A lone tryptophan lay in one strand of the binding site, close to a glutamate, on a surface rich in acidic side chains and tyrosines. The site belonged to a DUF3630 domain-containing protein from Pseudoalteromonas, and the binder was a nanobody.

Target sequence: MKFNHIYQDVIVNEVKLKRAGSEFQVFVTFQTQSETLHVVLNGVREIDNISDLLEAKQLWLEYSESDQAEYGKFTLGISHESYTEICFDSLG

Starting nanobody: QVQLVESGGGMVQPGGSLRLSCAASGFTLSDSSMHWVRRAPGKGPEWVSTILRGTSATSYADSVEGRFTISRDNAKNTLYLQMNSLKPEDTALYYCAKKDEDSGRPGLSYWGQGTQVTVSS

Computed backbone of the complex, before any changes:
């Protein structure tokens, strides 16, 4: 999955959650017009927005260089009719 | 000290155009992903558009794609929303908003006061 790139017209086929202590791993399988991608988000602390992944129409990945990022340095942006996001520590 | 101030709203006929501005202070605009969100009377917030930091890749809600363009002028530290082919359904209070990049807290933490756009015949 490319950084600072917006995947358009996606279909999210599967979202799987696994607890890892006080955090979660989130496994996402989604299709674009040309490919299927499998992404693992490690160190997810806030899961209230996980259901928005299943309805996503656009996905994008951002990385912050900040050493002070409390919720992790990675953000998965999610949009459809609304905007939401998932913050995490690393890609699997 | 983050401050966002929207302007450029007004009354316009269907098919008309407006350009909204969002003057940012207290941070460098290009270091943050920026968003436009609107709130129609009696409705909750509706996301409109996003411009990513770095590459300036853009994303739009289906209802505005092809009609609206998000952009920024880094020299003026100002975000823009060019709105063309306006429809009565675009009538709303328009806000610019951003995430708290320092904490990484999910969601949009900083908002302006909004600028009103009214589209009526």
């Amino acid at each position: 999955m490319k950084f600072n790139h917006i995947y358009q017209d996606v279909i999210v086929n599967e979202v799987k959650l696994k607890r890892a202590g006080s955090e979660f791993q989130v496994f996402v399988t989604f299709q674009t017009q040309s490919e299927t991608l499998h992404v693992v988000l490690n160190g997810v602390r806030e899961i209230d927005n996980i259901s928005d992944l299943l309805e996503a129409k656009q996905l994008w990945l951002e990385y912050s260089e900040s050493d002070q990022a409390e919720y992790g340095k990675f953000t998965l942006g999610i949009s459809h009719e609304s905007y939401t996001e998932i913050c995490f520590d690393s890609l699997g | 000290q983050v401050q966002l101030v929207e302007s450029g709203g007004g009354m316009v006929q269907p098919g008309g155009s407006l350009r909204l501005s969002c003057a940012a202070s207290g941070f460098t605009l290009s270091d943050s992903s920026m968003h436009w969100v609107r709130r129609a009377p009696g409705k909750g917030p509706e996301w409109v558009s996003t411009i990513l930091r770095g590459t300036s890749a853009t994303s739009y809600a289906d209802s505005v794609e092809g009609r609206f363009t998000i952009s920024r002028d880094n020299a003026k530290n100002t975000l823009y929303l060019q709105m063309n082919s306006l429809k009565p359904e675009d009538t709303a209070l328009y806000y610019c908003a951003k995430k708290d990049e320092d904490s990484g807290r999910p969601g949009l933490s900083y908002w302006g006061q909004g600028t009103q756009v009214t589209v009526s015949s």

All structures and effects came from comparing computer-predicted complexes, and none was measured. Residues are numbered sequentially along each chain, not by an antibody scheme. Every substitution was made in the nanobody, using the best design so far as the parent.

## Step 1: Position 57

Aspartate was introduced in place of Ala57, a CDR2 residue that rested against target Ile6. Predicted affinity increased, and the variant became the parent. Asp57 kept that contact and added a hydrogen bond to the Ile6 backbone, which a methyl group cannot make and which probably explained the gain.

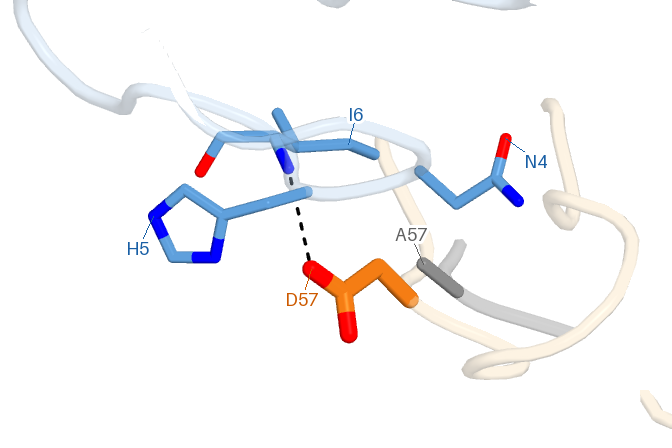
Aspartate in place of Ala57 near target Asn4, His5 and Ile6, with the old side chain gray, the new one orange and target residues blue. The close-ups each come from a single predicted structure, whose polar contacts are dashed; the text follows the consensus of the predictions, so the two can differ.

## Step 2: Position 99

Arginine went in place of Lys99 in CDR3, which had formed a salt bridge with target Glu85. The substitution increased predicted affinity and was kept. Arg99 lay against Glu85 and hydrogen-bonded to target Thr75, although later models showed the salt bridge instead. Its broader charged group may have offered more ways to engage these strands.

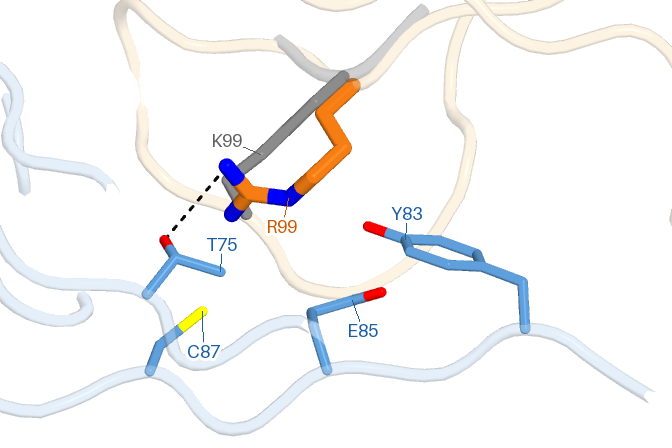
Arginine in place of Lys99, with target Thr75, Tyr83, Glu85 and Cys87.

## Step 3: Position 53

Glycine was tried in place of Arg53 in CDR2, removing a side chain that paired with target Glu62 and bonded to the backbone of target Tyr63. Predicted affinity was essentially unchanged, so the parent stayed. Gly53 only grazed target Asn4, suggesting that the salt bridge had contributed little overall.

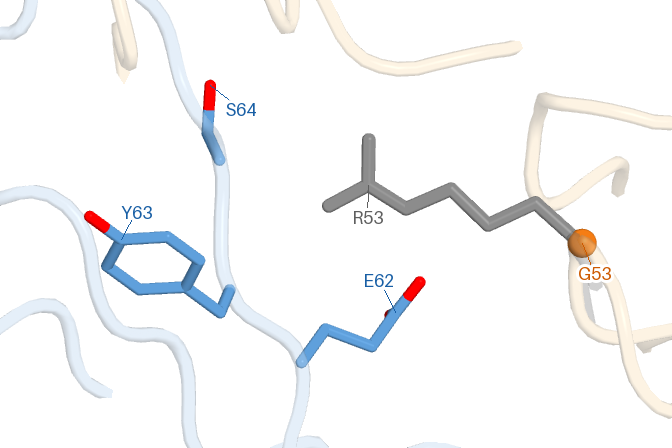
Glycine in place of Arg53, with target Glu62, Tyr63 and Ser64.

## Step 4: Positions 105 and 108

CDR3 received isoleucine in place of Arg105 and tyrosine in place of Leu108, which had contacted target Tyr71 and Tyr83, respectively. Predicted affinity decreased, and the pair was dropped. Tyr108 still met Tyr83, but Ile105 scarcely reached Tyr71. Either the shorter reach or the bulkier, more polar ring could have been responsible.

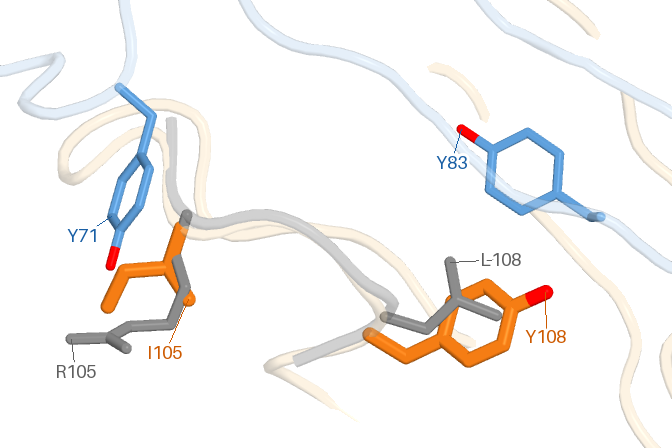
Isoleucine in place of Arg105 and tyrosine in place of Leu108, with target Tyr71 and Tyr83.

## Step 5: Positions 57 and 107

Leucine in place of Asp57 was combined with isoleucine in place of Gly107 in CDR3. In the parent, Asp57 hydrogen-bonded to target His5 and the Ile6 backbone, while the Gly107 backbone bonded to target Glu85. Predicted affinity decreased sharply. The nanobody could not be placed reliably, so lost polar bonds and crowding remained only possible causes.

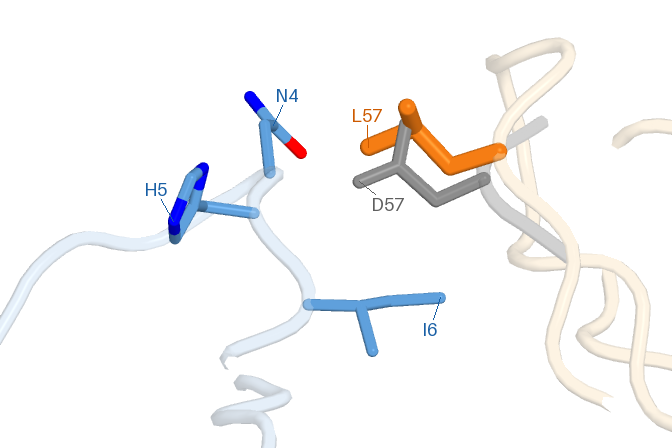
Leucine in place of Asp57, with target Asn4, His5 and Ile6.

## Step 6: Position 33

Histidine was put in place of Ser33, the CDR1 residue hydrogen-bonded to target Glu62. A large decrease in predicted affinity followed. His33 kept the bond and pressed against Glu62, whose salt bridge switched from binder Arg53 to Arg99. Since Arg53 had been dispensable, crowding by the ring seemed a likelier cause than loss of its bridge.

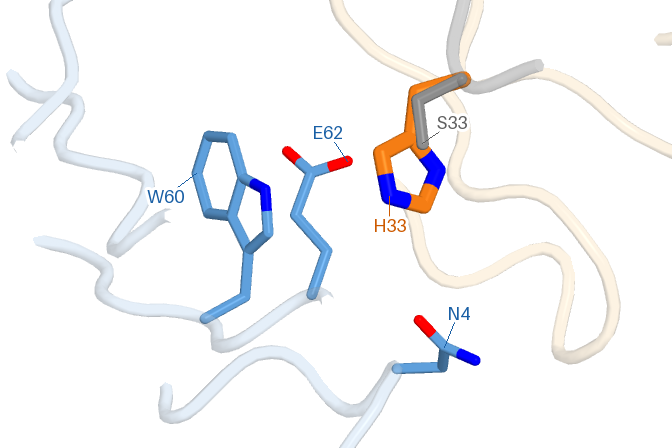
Histidine in place of Ser33, with target Asn4, Trp60 and Glu62.

## Step 7: Positions 52 and 103

This step paired valine in place of Leu52 in CDR2 with phenylalanine in place of Ser103 in CDR3. Leu52 had touched target Asn4, His5, Ile6 and Trp60, and Ser103 shared a backbone hydrogen bond with target Glu70. Predicted affinity increased, and both were carried forward.

Val52 retained all those neighbours except His5, while Phe103 kept the backbone bond and laid its ring against target Gln68. The added packing or a better fit of valine may have outweighed a few contacts lost elsewhere, but neither substitution was tested alone.

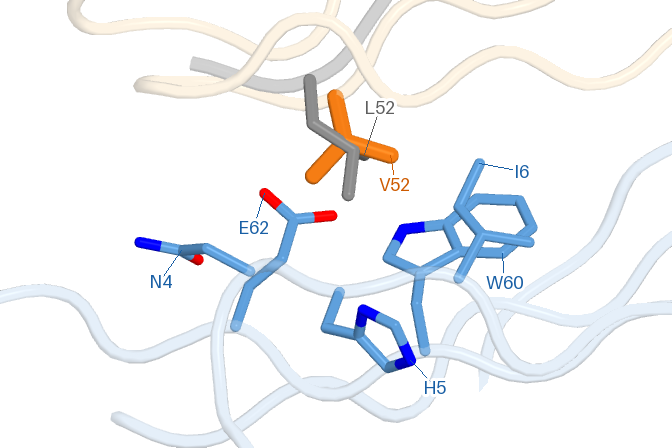
Valine in place of Leu52, with target Asn4, His5, Ile6, Trp60 and Glu62.

## Step 8: Positions 53 and 54

CDR2 received lysine in place of Arg53, which now rested on target Glu62, and tyrosine in place of Gly54, which had no consistent partner. Together they increased predicted affinity, giving a new parent.

Lys53 stayed against Glu62 and hydrogen-bonded to target Ser64 and the Tyr63 backbone. Tyr54 merely brushed target Asn4, while binder Thr55 regained a bond to the Asn4 backbone lost in the preceding step. The benefit could have come from the lysine's bonds or from a less flexible loop.

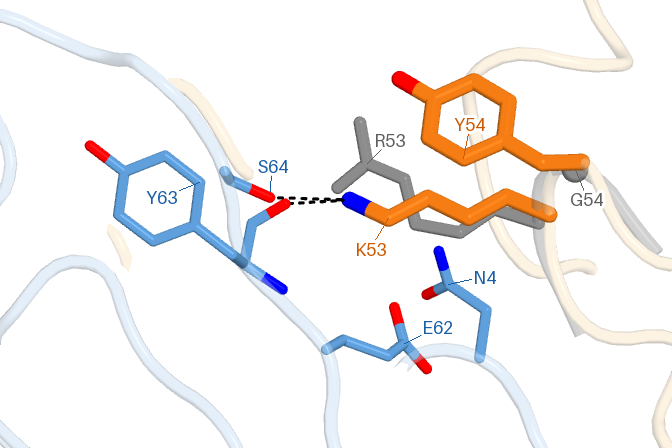
Lysine in place of Arg53 and tyrosine in place of Gly54, with target Asn4, Glu62, Tyr63 and Ser64.

## Step 9: Positions 33 and 53

Threonine in place of Ser33 and tyrosine in place of Lys53 altered two neighbours of target Glu62. Predicted affinity decreased greatly. Thr33 kept the hydrogen bond but also pressed on Glu62, and Tyr53 exchanged the lysine's contacts for packing against target Asn4. As glycine had been tolerated at 53, extra bulk at 33 was a plausible cause, though the tyrosine may also have fitted poorly.

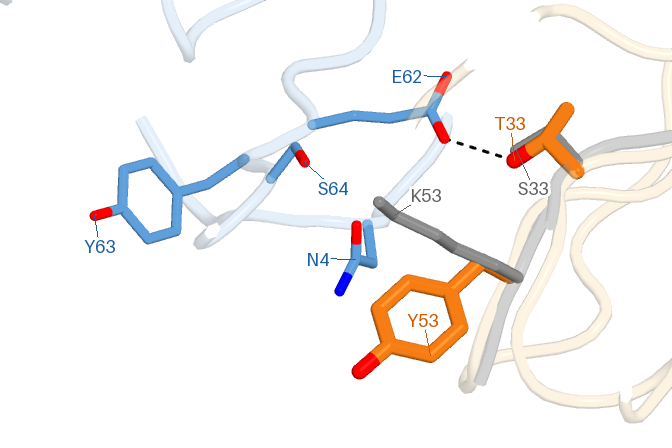
Threonine in place of Ser33 and tyrosine in place of Lys53, with target Asn4, Glu62, Tyr63 and Ser64.

## Step 10: Position 52

Lysine was tried in place of Val52, which sat among target Asn4, Ile6 and Trp60. The result was a steep decrease in predicted affinity. Lys52 kept these contacts and even formed a salt bridge with target Glu62, but that probably did not repay the cost of confining a long, charged side chain beside nonpolar groups.

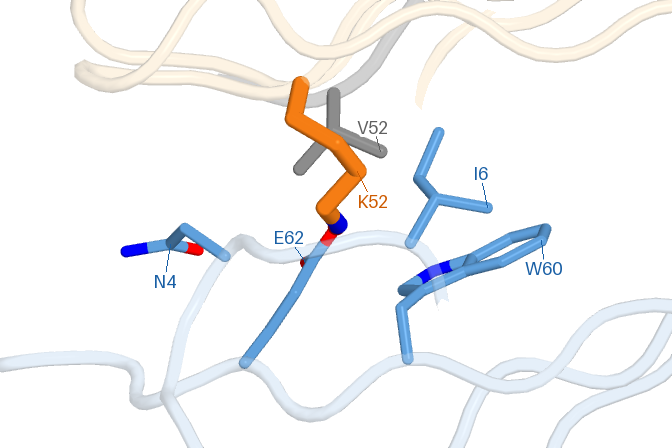
Lysine in place of Val52, with target Asn4, Ile6, Trp60 and Glu62.

## Step 11: Positions 35 and 106

Glycine went in place of His35 in CDR1, and methionine in place of Pro106 in CDR3. The original residues had leaned on target Tyr83 and Tyr71, respectively. Predicted affinity decreased sharply. Neither replacement held a stable contact, and the nanobody shifted, losing bonds to target Lys57, Ser66 and Glu70. One or both original rings probably helped to seat it.

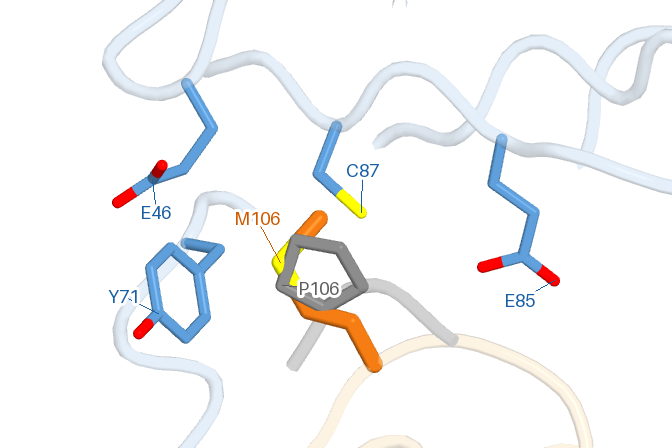
Methionine in place of Pro106, with target Glu46, Tyr71, Glu85 and Cys87.

## Step 12: Position 55

Valine was introduced in place of Thr55 in CDR2, which touched target Asn4 and hydrogen-bonded to its backbone. Predicted affinity held roughly steady, and the parent was retained. The similarly shaped valine preserved the packing without the bond, implying that the hydroxyl mattered little.

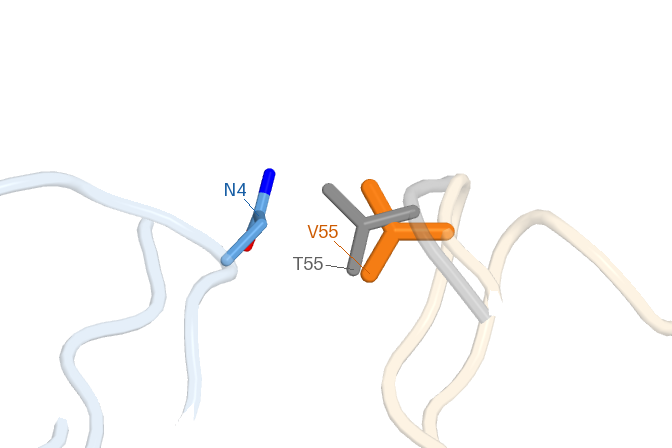
Valine in place of Thr55, with target Asn4.

## Step 13: Positions 52 and 99

Threonine in place of Val52 accompanied serine in place of Arg99. The valine had contacted target Asn4, Ile6 and Trp60, and the arginine had paired with target Glu85. Predicted affinity decreased by a wide margin, and no dependable binding geometry emerged. Added polarity at 52 or lost charge and reach at 99 might have been responsible.

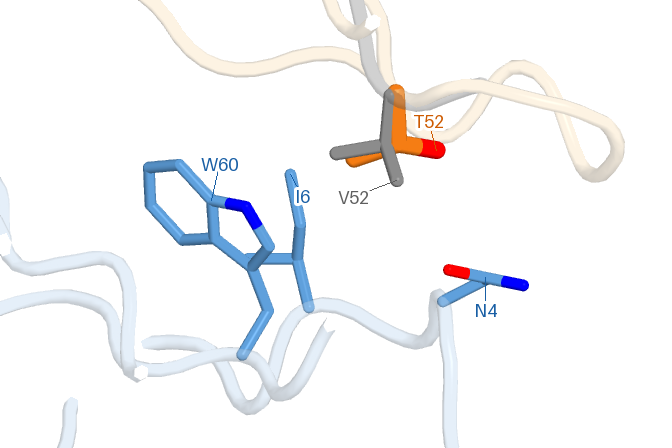
Threonine in place of Val52, overlaid on the parent's pose, with target Asn4, Ile6 and Trp60.

## Step 14: Position 107

Alanine was put in place of Gly107, whose backbone bonded to target Glu85. This decreased predicted affinity. Ala107 touched Glu85 without the bond, and binder Phe103 lost its hold on target Gln68 and Glu70 as other loop contacts rearranged. Even one methyl group appeared to disturb the path of CDR3.

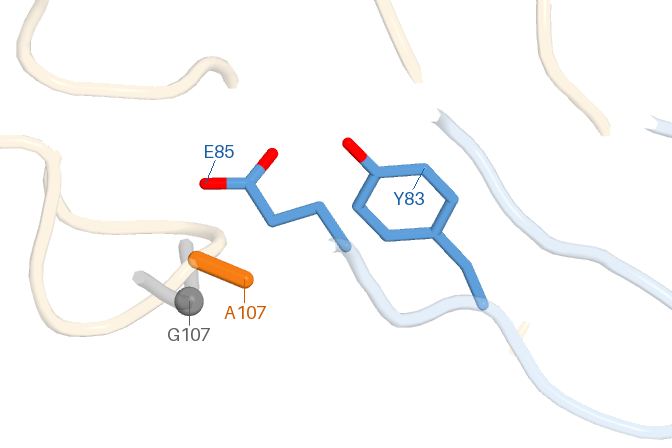
Alanine in place of Gly107, with target Tyr83 and Glu85.

## Step 15: Position 57

Alanine returned in place of Asp57, the hydrogen-bonding partner of target His5 and the Ile6 backbone. Predicted affinity decreased greatly. Ala57 still touched Ile6 but made neither bond. No other contacts changed, supporting a direct role for the carboxylate.

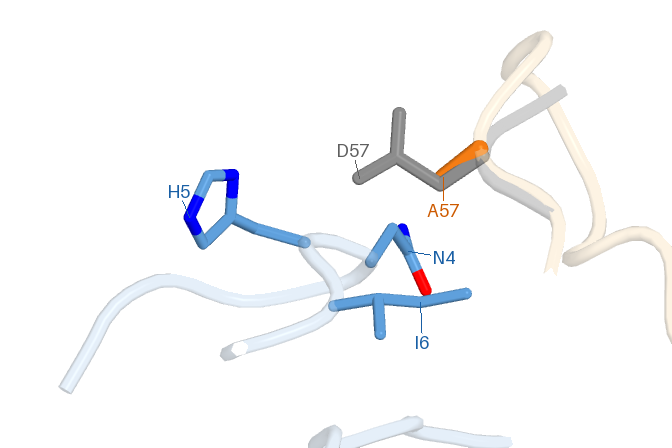
Alanine in place of Asp57, with target Asn4, His5 and Ile6.

## Step 16: Positions 103 and 108

CDR3 received tryptophan in place of Phe103, which engaged target Gln68 and Glu70, and isoleucine in place of Leu108, which met target Tyr83. A decrease in predicted affinity resulted. Trp103 stayed on Gln68 but lost the backbone bond to Glu70, and Ile108 had no lasting contact. The larger ring or the altered branching may have spoiled the fit.

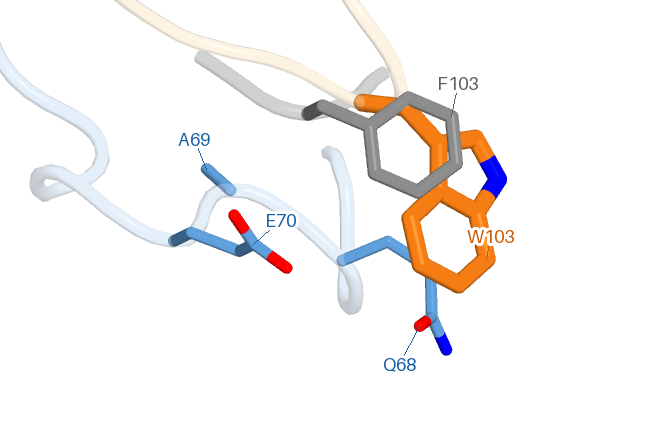
Tryptophan in place of Phe103, with target Gln68, Ala69 and Glu70.

## Step 17: Positions 55 and 57

Valine in place of Thr55 was combined with alanine in place of Asp57, changing two residues bonded to the target segment from Asn4 to Ile6. Predicted affinity decreased steeply. Both replacements kept their packing but lost the hydrogen bonds, and binder Arg99 no longer packed against target Glu85. The earlier single substitutions pointed to loss of Asp57 as the main cause.

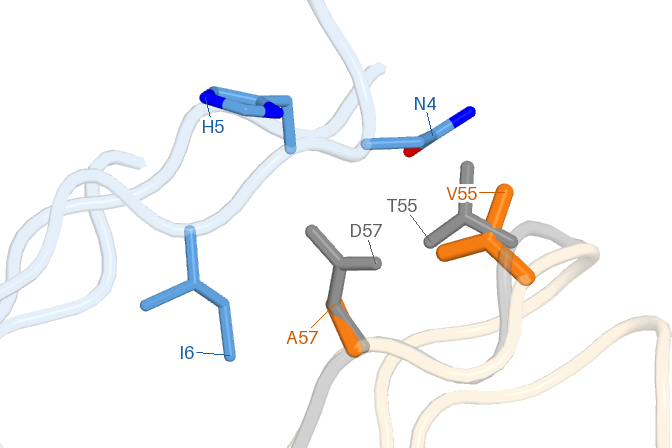
Valine in place of Thr55 and alanine in place of Asp57, with target Asn4, His5 and Ile6.

## Step 18: Positions 53 and 99

Tryptophan went in place of Lys53, which contacted target Glu62, Tyr63 and Ser64, and tyrosine in place of Arg99, the partner of target Glu85. There was a large decrease in predicted affinity, with a complex too uncertain to assign contacts. Trading two positive side chains for bulky rings probably suited this acidic surface poorly, although their separate effects were unresolved.

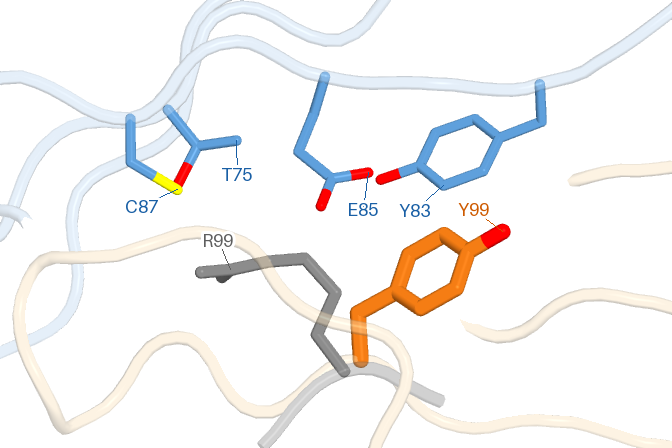
Tyrosine in place of Arg99, overlaid on the parent's pose, with target Thr75, Tyr83, Glu85 and Cys87.

## The resulting design and the target's preferences

The best design was the parent established in step 8, with predicted affinity far above that of the start and a confidently modelled interface. It carried Val52, Lys53, Tyr54, Asp57, Arg99 and Phe103.

Final nanobody: QVQLVESGGGMVQPGGSLRLSCAASGFTLSDSSMHWVRRAPGKGPEWVSTIVKYTSDTSYADSVEGRFTISRDNAKNTLYLQMNSLKPEDTALYYCAKRDEDFGRPGLSYWGQGTQVTVSS

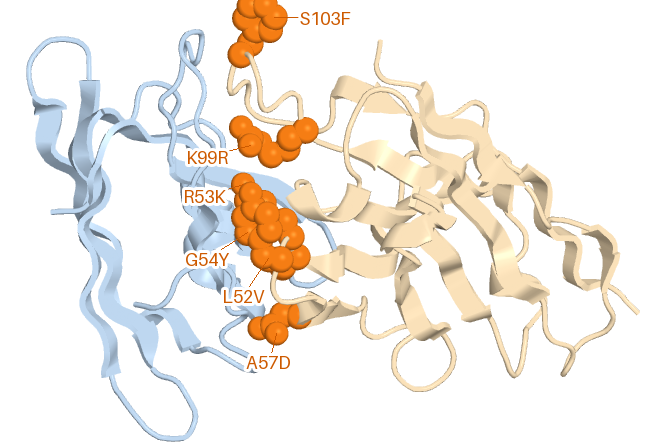
The final complex, with the target pale blue, the nanobody pale orange and side chains that differ from the start as orange spheres.

The predictions most clearly favored aspartate at binder position 57, bonded to target His5 and Ile6, and also preferred arginine at 99 beside target Glu85. They favored a compact nonpolar residue at 52 against target Trp60 together with phenylalanine at 103 against target Gln68, and lysine at 53 together with tyrosine at 54, each gain being seen only as a pair. Binder Ser33 and Gly107 were best left small for their bonds to target glutamates. Binder His35, Leu108 and the unvaried framework Trp47 covered target Tyr83, while binder Pro106 met target Tyr71.

The predictions disfavored nonpolar residues at 57, lysine at 52 and added bulk at 33 or 107. Paired substitutions that removed the positive charge at 99 or loosened packing on the target's tyrosines also fared poorly. Not every polar contact counted: the binder could spare the Arg53 salt bridge or the Thr55 hydroxyl, and a new salt bridge did not rescue a charge placed beside the target's tryptophan.